# An antibody Fv against a gammaproteobacterial ABM domain

A lone tryptophan stood out in this site, on a helical stretch shared with an asparagine, a lysine and aspartates. The target was an ABM domain-containing protein from Gammaproteobacteria, and the binder was an antibody Fv.

Target sequence: MSILVQFQFNHAHENSQLIKDFFTEILPDTRSFDGNISAHLFQNSQVDKALVLYEEWQSEAHFKNYIGWRKDIGDFDRLGALLAQEPNISILSKEV

Starting Fv: VH: QVHLVQSGAEVKKPGASVKVSCKASGYTFTSHGMHWVRQAPGQRLEWMGWIFPGNGQTRYSQKFQDRVTITRDTSASTAYMELSSLRSEDTAVYYCALRDIEELFSSLAIWGQGTMVTVSS VL: DIVMTQSPDSLAVSLGERATINCKSSQNSLDSKKLLMVVAWYQQKPGQPPKLLFYWNFNRASGVPDRFSGSGSGTDFTLTISSLQAEDVAVYYCHQSNNTAQTFGGGTKVEIK

Predicted starting complex, target first:
């Protein structure tokens, strides 16, 4: 079953553009990875302007393969340098 | 339990090649990259490269890129590191290692026991 | 590649006293941008593989005693052992993987005085 994955980021305001640039660089590889349906970075327009990433995957297994790959190539170390703490990650199933 | 078991010690002559194996168990082999790190006696740890077994993608340290080949056999849950054109300074312990299986933000947490490779004439 | 420089190379500390190990990373990429470094720390005893102590600067790995702590920011990082015990005699390494190549510091050997 397809899933939606949400990443909520916590970061200093001055790092917002760096995080946007980072995802601009890496999301093309996300979109071409086996099982990806979509990936888009959003900014919360009302609360603290926090950045939020939404990814759709064909299954949780596809997402776990992808995320393991991202971890091992060091991209989460690069991202972590821009964050105040670990992102909140939610895996969502479609109910309606 | 996650385990990494490496092949036994090797003695090689200059100019030869060595292939070290790392058999993995206790996790989904194809979803986690296998890293190779070596340490010459009394020296710092040196990252050599990694492979992502799910797709076979590799990356190599610039120092080793022209002599190292990292491969895997997914049916045997085993990764391999081959170093060619051996020199005496390649005498070292060679480790396979994984980032933590459960943690998204982690570092090399799970290590094989190490394989001593001795290069001497 | 990012160079990781540790100091001191060796450190002799009396049992129960504080040991402090420093790690500095080179600044070599985006001069016009603020670069935050993320490091890990390892303990290695003779004849054993390295053991992960900290990752993402200050996240403690499982089973690491409370006497170990990490601090620092930017390019300067510190590992502290608040009350040295006999089992803490080891070589300590910092490590970074923020770019495509990973690099380790030169190590700091901690001994009992």
């Amino acid at each position: 079953m397809s899933i939606l994955v949400q990443f909520q980021f916590n970061h200093a305001h001055e790092n917002s553009q760096l995080i946007k640039d980072f995802f601009t660089e890496i999301l093309p590889d996300t979109r071409s990875f086996d099982g990806n349906i979509s990936a888009h970075l959003f900014q919360n327009s009302q609360v603290d302007k926090a950045l939020v990433l939404y990814e759709e995957w064909q299954s949780e297994a596809h997402f776990k393969n992808y995320i393991g790959w991202r971890k091992d190539i060091g991209d989460f170390d690069r991202l972590g340098a821009l964050l105040a703490q670990e992102p909140n990650i939610s895996i969502l199933s479609k109910e309606v | 339990q996650v385990h990494l078991v490496q092949s036994g010690a090797e003695v090689k002559k200059p100019g030869a090649s060595v292939k070290v194996s790392c058999k993995a168990s206790g996790y989904t082999f194809t979803s986690h990259g296998m890293h190779w790190v070596r340490q010459a006696p009394g020296q710092r740890l040196e990252w050599m490269g990694w492979i992502f077994p799910g797709n076979g993608q590799t990356r190599y340290s610039q120092k080793f890129q022209d002599r190292v080949t990292i491969t895997r056999d997914t049916s045997a849950s085993t990764a391999y590191m081959e170093l060619s054109s051996l020199r005496s300074e390649d005498t070292a312990v060679y480790y396979c290692a994984l980032r933590d299986i459960e943690e998204l933000f982690s570092s090399l947490a799970i290590w094989g026991q190490g394989t001593m490779v001795t290069v001497s004439s | 590649d990012i160079v990781m420089t540790q100091s001191p190379d060796s450190l002799a500390v009396s049992l129960g006293e504080r040991a402090t190990i420093n790690c500095k990373s080179s600044q070599n990429s985006l001069d016009s941008k603020k670069l935050l470094m993320v490091v890990a720390w390892y303990q290695q005893k003779p004849g054993q593989p390295p053991k992960l102590l900290f990752y993402w600067n200050f996240n403690r790995a499982s089973g690491v005693p409370d006497r170990f702590s990490g601090s620092g920011s930017g390019t300067d990082f510190t590992l502290t052992i608040s009350s040295l015990q006999a089992e803490d005699v080891a070589v300590y390494y910092c490590h970074q993987s923020n770019n495509t190549a990973q690099t380790f510091g030169g190590g700091t050997k901690v001994e009992i005085k």

All structures and outcomes here were predictions, with no measured affinities behind them. H: and L: mark the binder's heavy and light chains, each numbered sequentially, and unprefixed residues belong to the target. Each mutant was made from, and compared with, the best design so far, called the working design.

## H:E100, L:D38 and L:L98

Swapping D to E at position H:100, V to D at L:38 and N to L at L:98 was predicted to be tolerated but brought no gain, so the starting design stayed. The backbone hydrogen bond from H:100 to K71 disappeared, as did the packing of L:38 on A81, while L:98 remained peripheral. In the shifted pose, H:W50 gained contacts with W69 and D72, perhaps offsetting the losses.

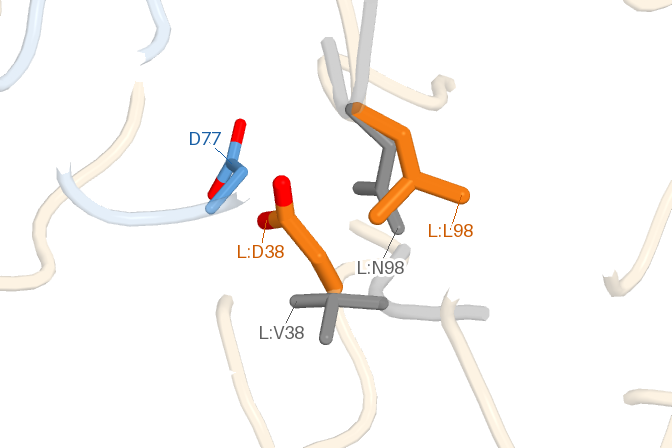
The swaps to L:D38 and L:L98 near D77, with the old binder overlaid on the new pose, old side chains gray, new ones orange and target residues blue. Throughout, dashed lines are the polar contacts of just the one model drawn; the text counts only contacts that most of the models share.

## H:S52, H:W105 and L:E98

The mutant with F to S at position H:52, F to W at H:105 and N to E at L:98 ranked far lower and was discarded. H:F52 had rested against G68 and W69, and H:F105 against F76, E86 and P87. With both rings changed and no reliable pose, the blame could not be divided.

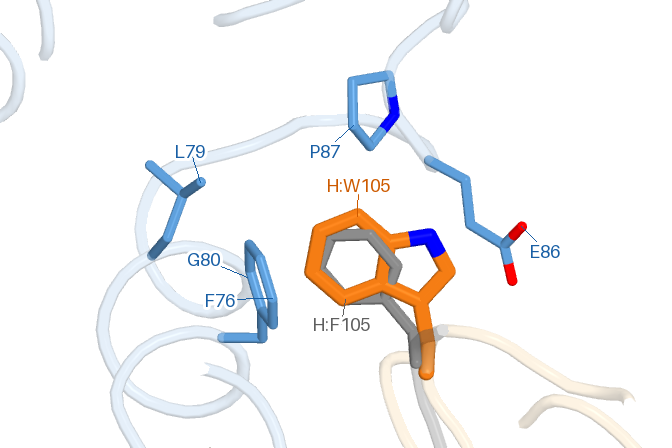
The swap to H:W105, overlaid on the earlier pose beside F76, E86 and P87.

## H:Y52 and L:G97

F to Y at position H:52, with S to G at L:97, was predicted to be severely damaging and was dropped. The complex could not be modelled with confidence. Tyrosine added a hydroxyl to the ring packed on W69, and glycine removed the hydroxyl available to bond with D77. Either could have mattered.

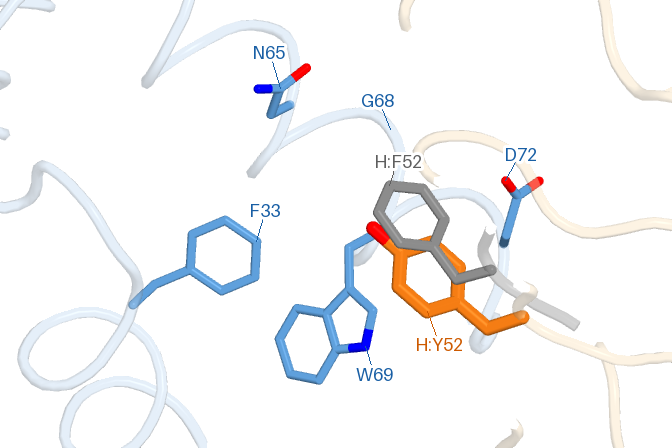
The swap to H:Y52 among N65, G68, W69 and D72.

## H:Q52

Alone, F to Q at position H:52 greatly underperformed in silico and was rejected. Again no dependable pose emerged, but here one CDR-H2 residue was responsible. A flexible amide probably could not replace a flat, nonpolar ring against G68 and W69.

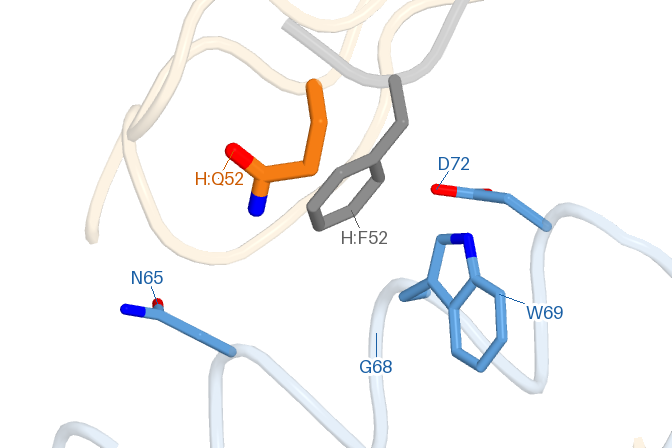
The swap to H:Q52 near G68 and W69.

## L:Q35 and L:I100

L to Q at position L:35 and T to I at L:100 together ranked higher, giving a new working design. Neither original residue had made steady contact. L:Q35 only grazed R78, but L:I100 in CDR-L3 packed on I73, a hydrophobic pairing that plausibly contributed. H:W50 gained contacts with W69 and D72, and the H:E103 backbone bonded to K71, although packing on I67 and A81 was lost.

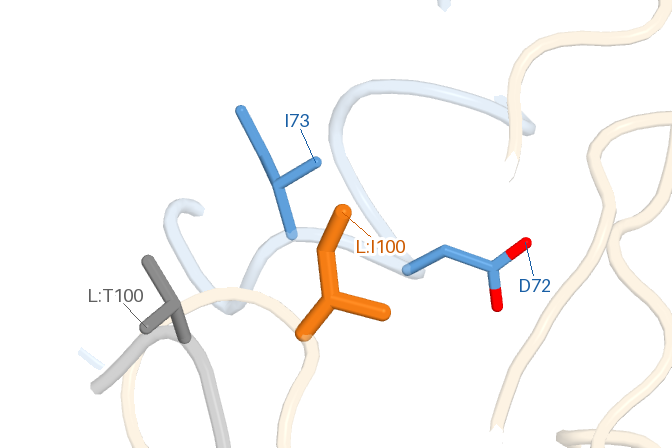
The swap to L:I100 beside D72 and I73, with the old binder overlaid on the new pose.

## H:H33, H:W99 and L:N56

Combining G to H at position H:33, R to W at H:99 and W to N at L:56 left the ranking about level, and the mutant was not adopted. The Fv sat differently. H:33 left D72 for L83 and E86, H:99 traded K71 and the D77 salt bridge for packing on Q85, E86 and N88, and L:56 moved from G80 to a hydrogen bond with S90. The tie therefore said little about these swaps in the former pose.

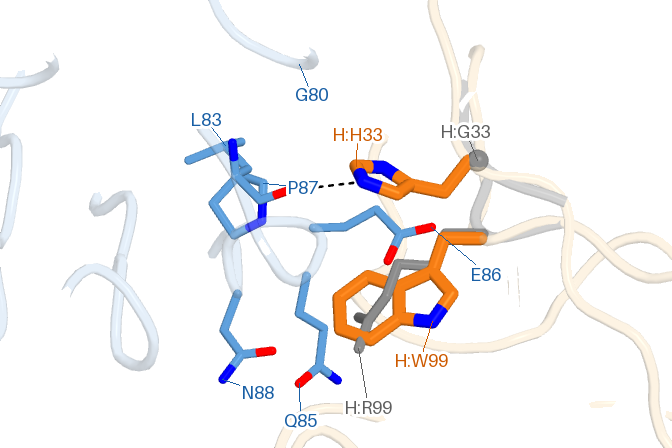
The swaps to H:W99 and H:H33 near L83, Q85, E86 and N88, with the old binder overlaid on the new pose.

## H:E33 and H:D103

G to E at position H:33, paired with E to D at H:103, was expected to reduce affinity sharply and was abandoned. No trustworthy pose was found. Both original backbones had formed hydrogen bonds, H:G33 to D72 and H:E103 to K71. A new carboxylate beside D72 may have been repelled, although the shortened H:103 could also have contributed.

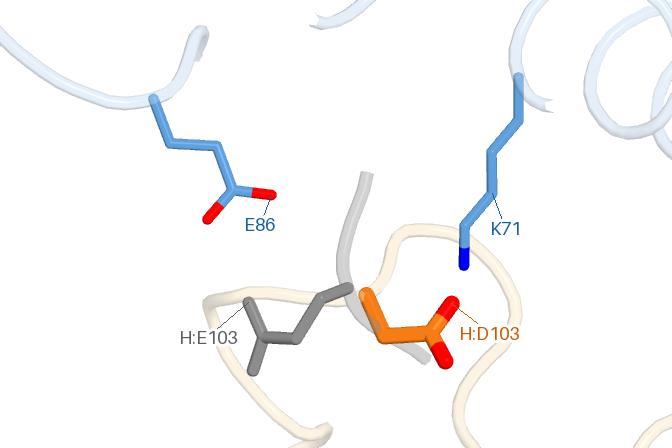
The swap to H:D103, shown with K71 and E86.

## H:W100 and L:L100

With D to W at position H:100 and I to L at L:100, the mutant ranked lower and was set aside. Both positions kept their contacts, the backbone bond to K71 and the packing on I73. H:W50, however, lost its W69 packing and D72 hydrogen bond, which new contacts by H:L104 and L:W56 apparently did not repay.

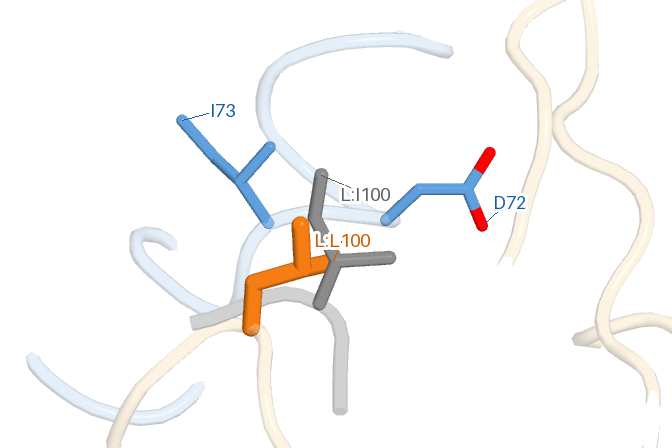
The swap to L:L100 beside D72 and I73.

## H:N106, L:G97 and L:V99

S to N at position H:106, S to G at L:97 and N to V at L:99 were jointly predicted to be highly damaging, and none was kept. H:S106 and L:N99 had only brushed the target, whereas L:S97 had bonded to D77. Both mutants carrying L:G97 lacked a credible pose, which cast suspicion on that swap without isolating it.

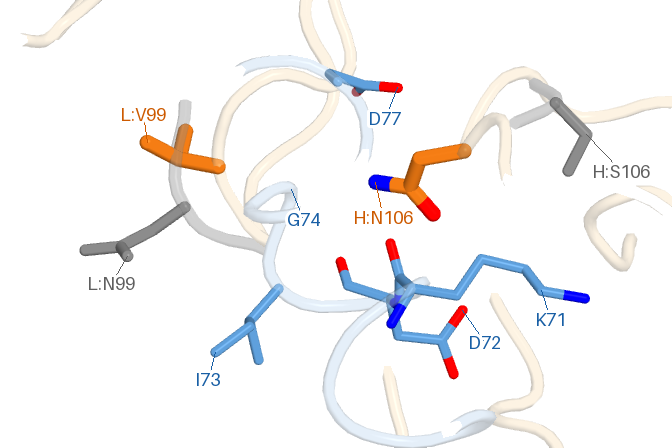
The swaps to H:N106 and L:V99, overlaid on the earlier pose near K71, D72, I73 and D77.

## H:L105

F to L at position H:105 underperformed in silico, so phenylalanine stayed. Leucine still packed on F76, G80 and E86 but no longer reached P87. Aromatic rings stack well on proline, and hydrophobicity alone seemed insufficient at this CDR-H3 position.

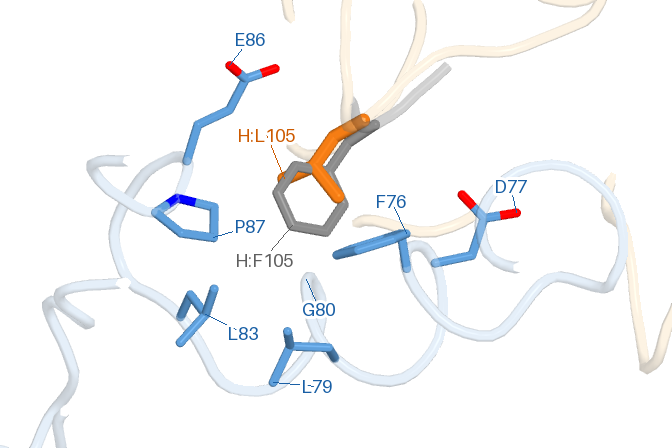
The swap to H:L105 among F76, G80, E86 and P87.

## H:D31, H:K52 and L:T38

Swapping S to D at position H:31, F to K at H:52 and V to T at L:38 was expected to reduce affinity, and the working design stood. H:31 lost its hydrogen bond to N65. H:K52 formed one there but gave up the ring's packing on N65, G68 and W69. L:T38 gained a bond to the D77 backbone and packing on G80 and A81, apparently too little to compensate.

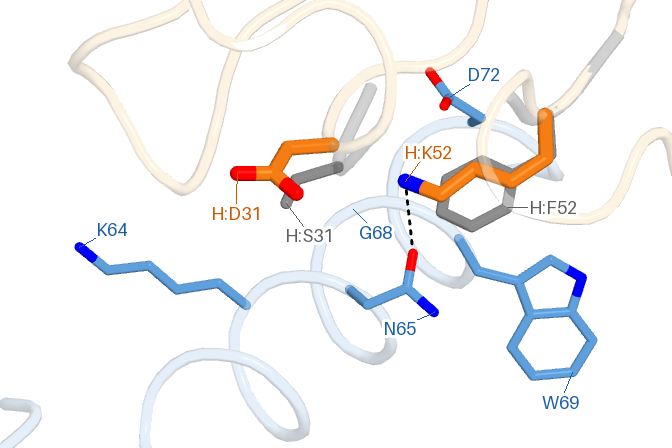
The swaps to H:K52 and H:D31 near K64, N65 and W69.

## H:N31

S to N at position H:31 was predicted to be advantageous and was carried forward. Asparagine preserved the hydrogen bond from CDR-H1 to N65 and added packing, while the neighboring H:T30 backbone also bonded to N65. A larger neutral side chain, able to donate and accept hydrogen bonds, appeared to suit the target's amide.

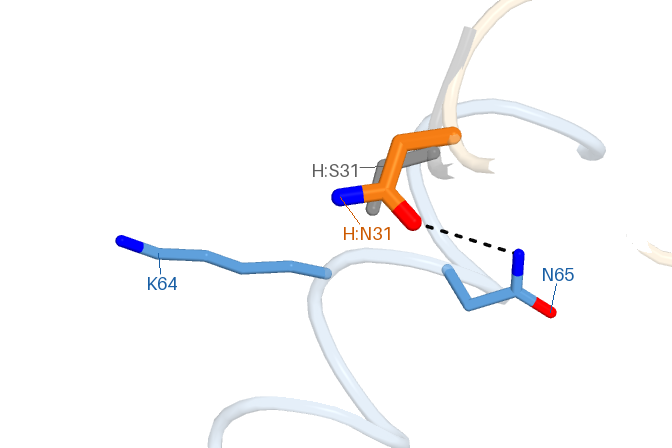
The swap to H:N31 beside K64 and N65.

## H:N54, H:K99 and H:I104

G to N at position H:54, R to K at H:99 and L to I at H:104 outperformed the working design in silico and entered it together. H:54, previously just skimming N65, now bonded to and packed on it. H:K99 lacked arginine's salt bridge with D77 but bonded to the K71 backbone. H:I104 extended the hydrophobic packing from F76 to I67 and I89, and H:H35 regained a bond to D72. No single swap could be credited.

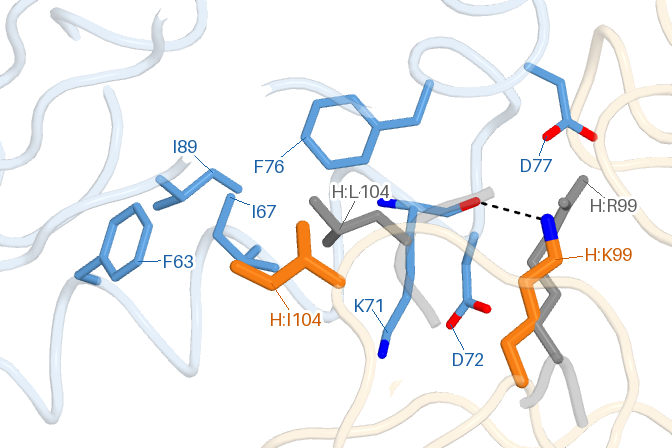
The swaps to H:I104 and H:K99 among I67, K71, F76, D77 and I89.

## H:R105 and L:G38

F to R at position H:105, with V to G at L:38, ranked lower and was not retained. Arginine formed a salt bridge with E86 in place of packing on F76, E86 and P87, while glycine surrendered valine's packing on D77 and A81. An ion pair seemed poor compensation for the combined loss.

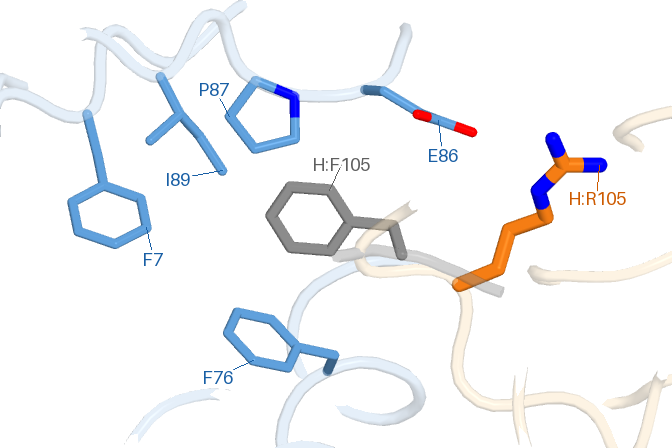
The swap to H:R105 near F76, E86 and P87.

## H:P101

I to P at position H:101 was expected to enhance affinity and was adopted. The contacts did not clearly explain why, since both residues only grazed K71. H:F52 lost its packing on G68, and H:E103 no longer lay close to the like-charged E86. Proline may have stiffened CDR-H3 in a favorable shape.

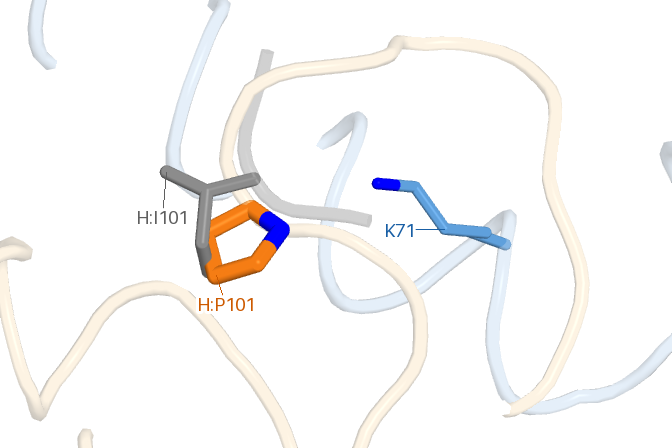
The swap to H:P101 near K71.

## What the target favored

The last mutant was the best overall, ranking far higher than the start with a confidently modelled interface. It carried H:N31, H:N54, H:K99, H:P101, H:I104, L:Q35 and L:I100.

Final Fv: VH: QVHLVQSGAEVKKPGASVKVSCKASGYTFTNHGMHWVRQAPGQRLEWMGWIFPNNGQTRYSQKFQDRVTITRDTSASTAYMELSSLRSEDTAVYYCALKDPEEIFSSLAIWGQGTMVTVSS VL: DIVMTQSPDSLAVSLGERATINCKSSQNSLDSKKQLMVVAWYQQKPGQPPKLLFYWNFNRASGVPDRFSGSGSGTDFTLTISSLQAEDVAVYYCHQSNNIAQTFGGGTKVEIK

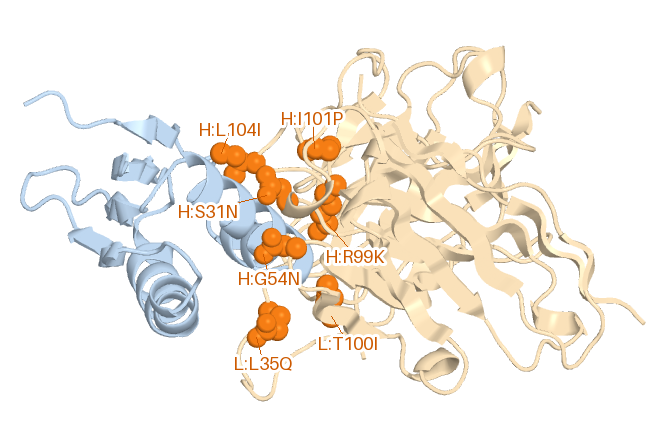
The final complex, with the target pale blue, the binder pale orange and side chains that differ from the start as orange spheres.

The predictions favored phenylalanine at H:52 against W69 and at H:105 against F76 and P87, each supported by a single swap. H:W50 and L:W56 supplied further aromatic packing. Isoleucines suited H:104, facing I67 and I89, and L:100, facing I73, although both arrived with other swaps.

On the polar side, the models preferred neutral amides around N65, most clearly at H:31, and proline at H:101. D72 was held by H:H35, H:W50 and the H:G33 backbone, and K71 by H:K99 and the CDR-H3 backbone. The salt bridge to D77 appeared dispensable.

The predictions argued against replacing either phenylalanine with a polar or smaller side chain. More tentatively, they disfavored acids at H:31 and H:33 and glycine at L:97.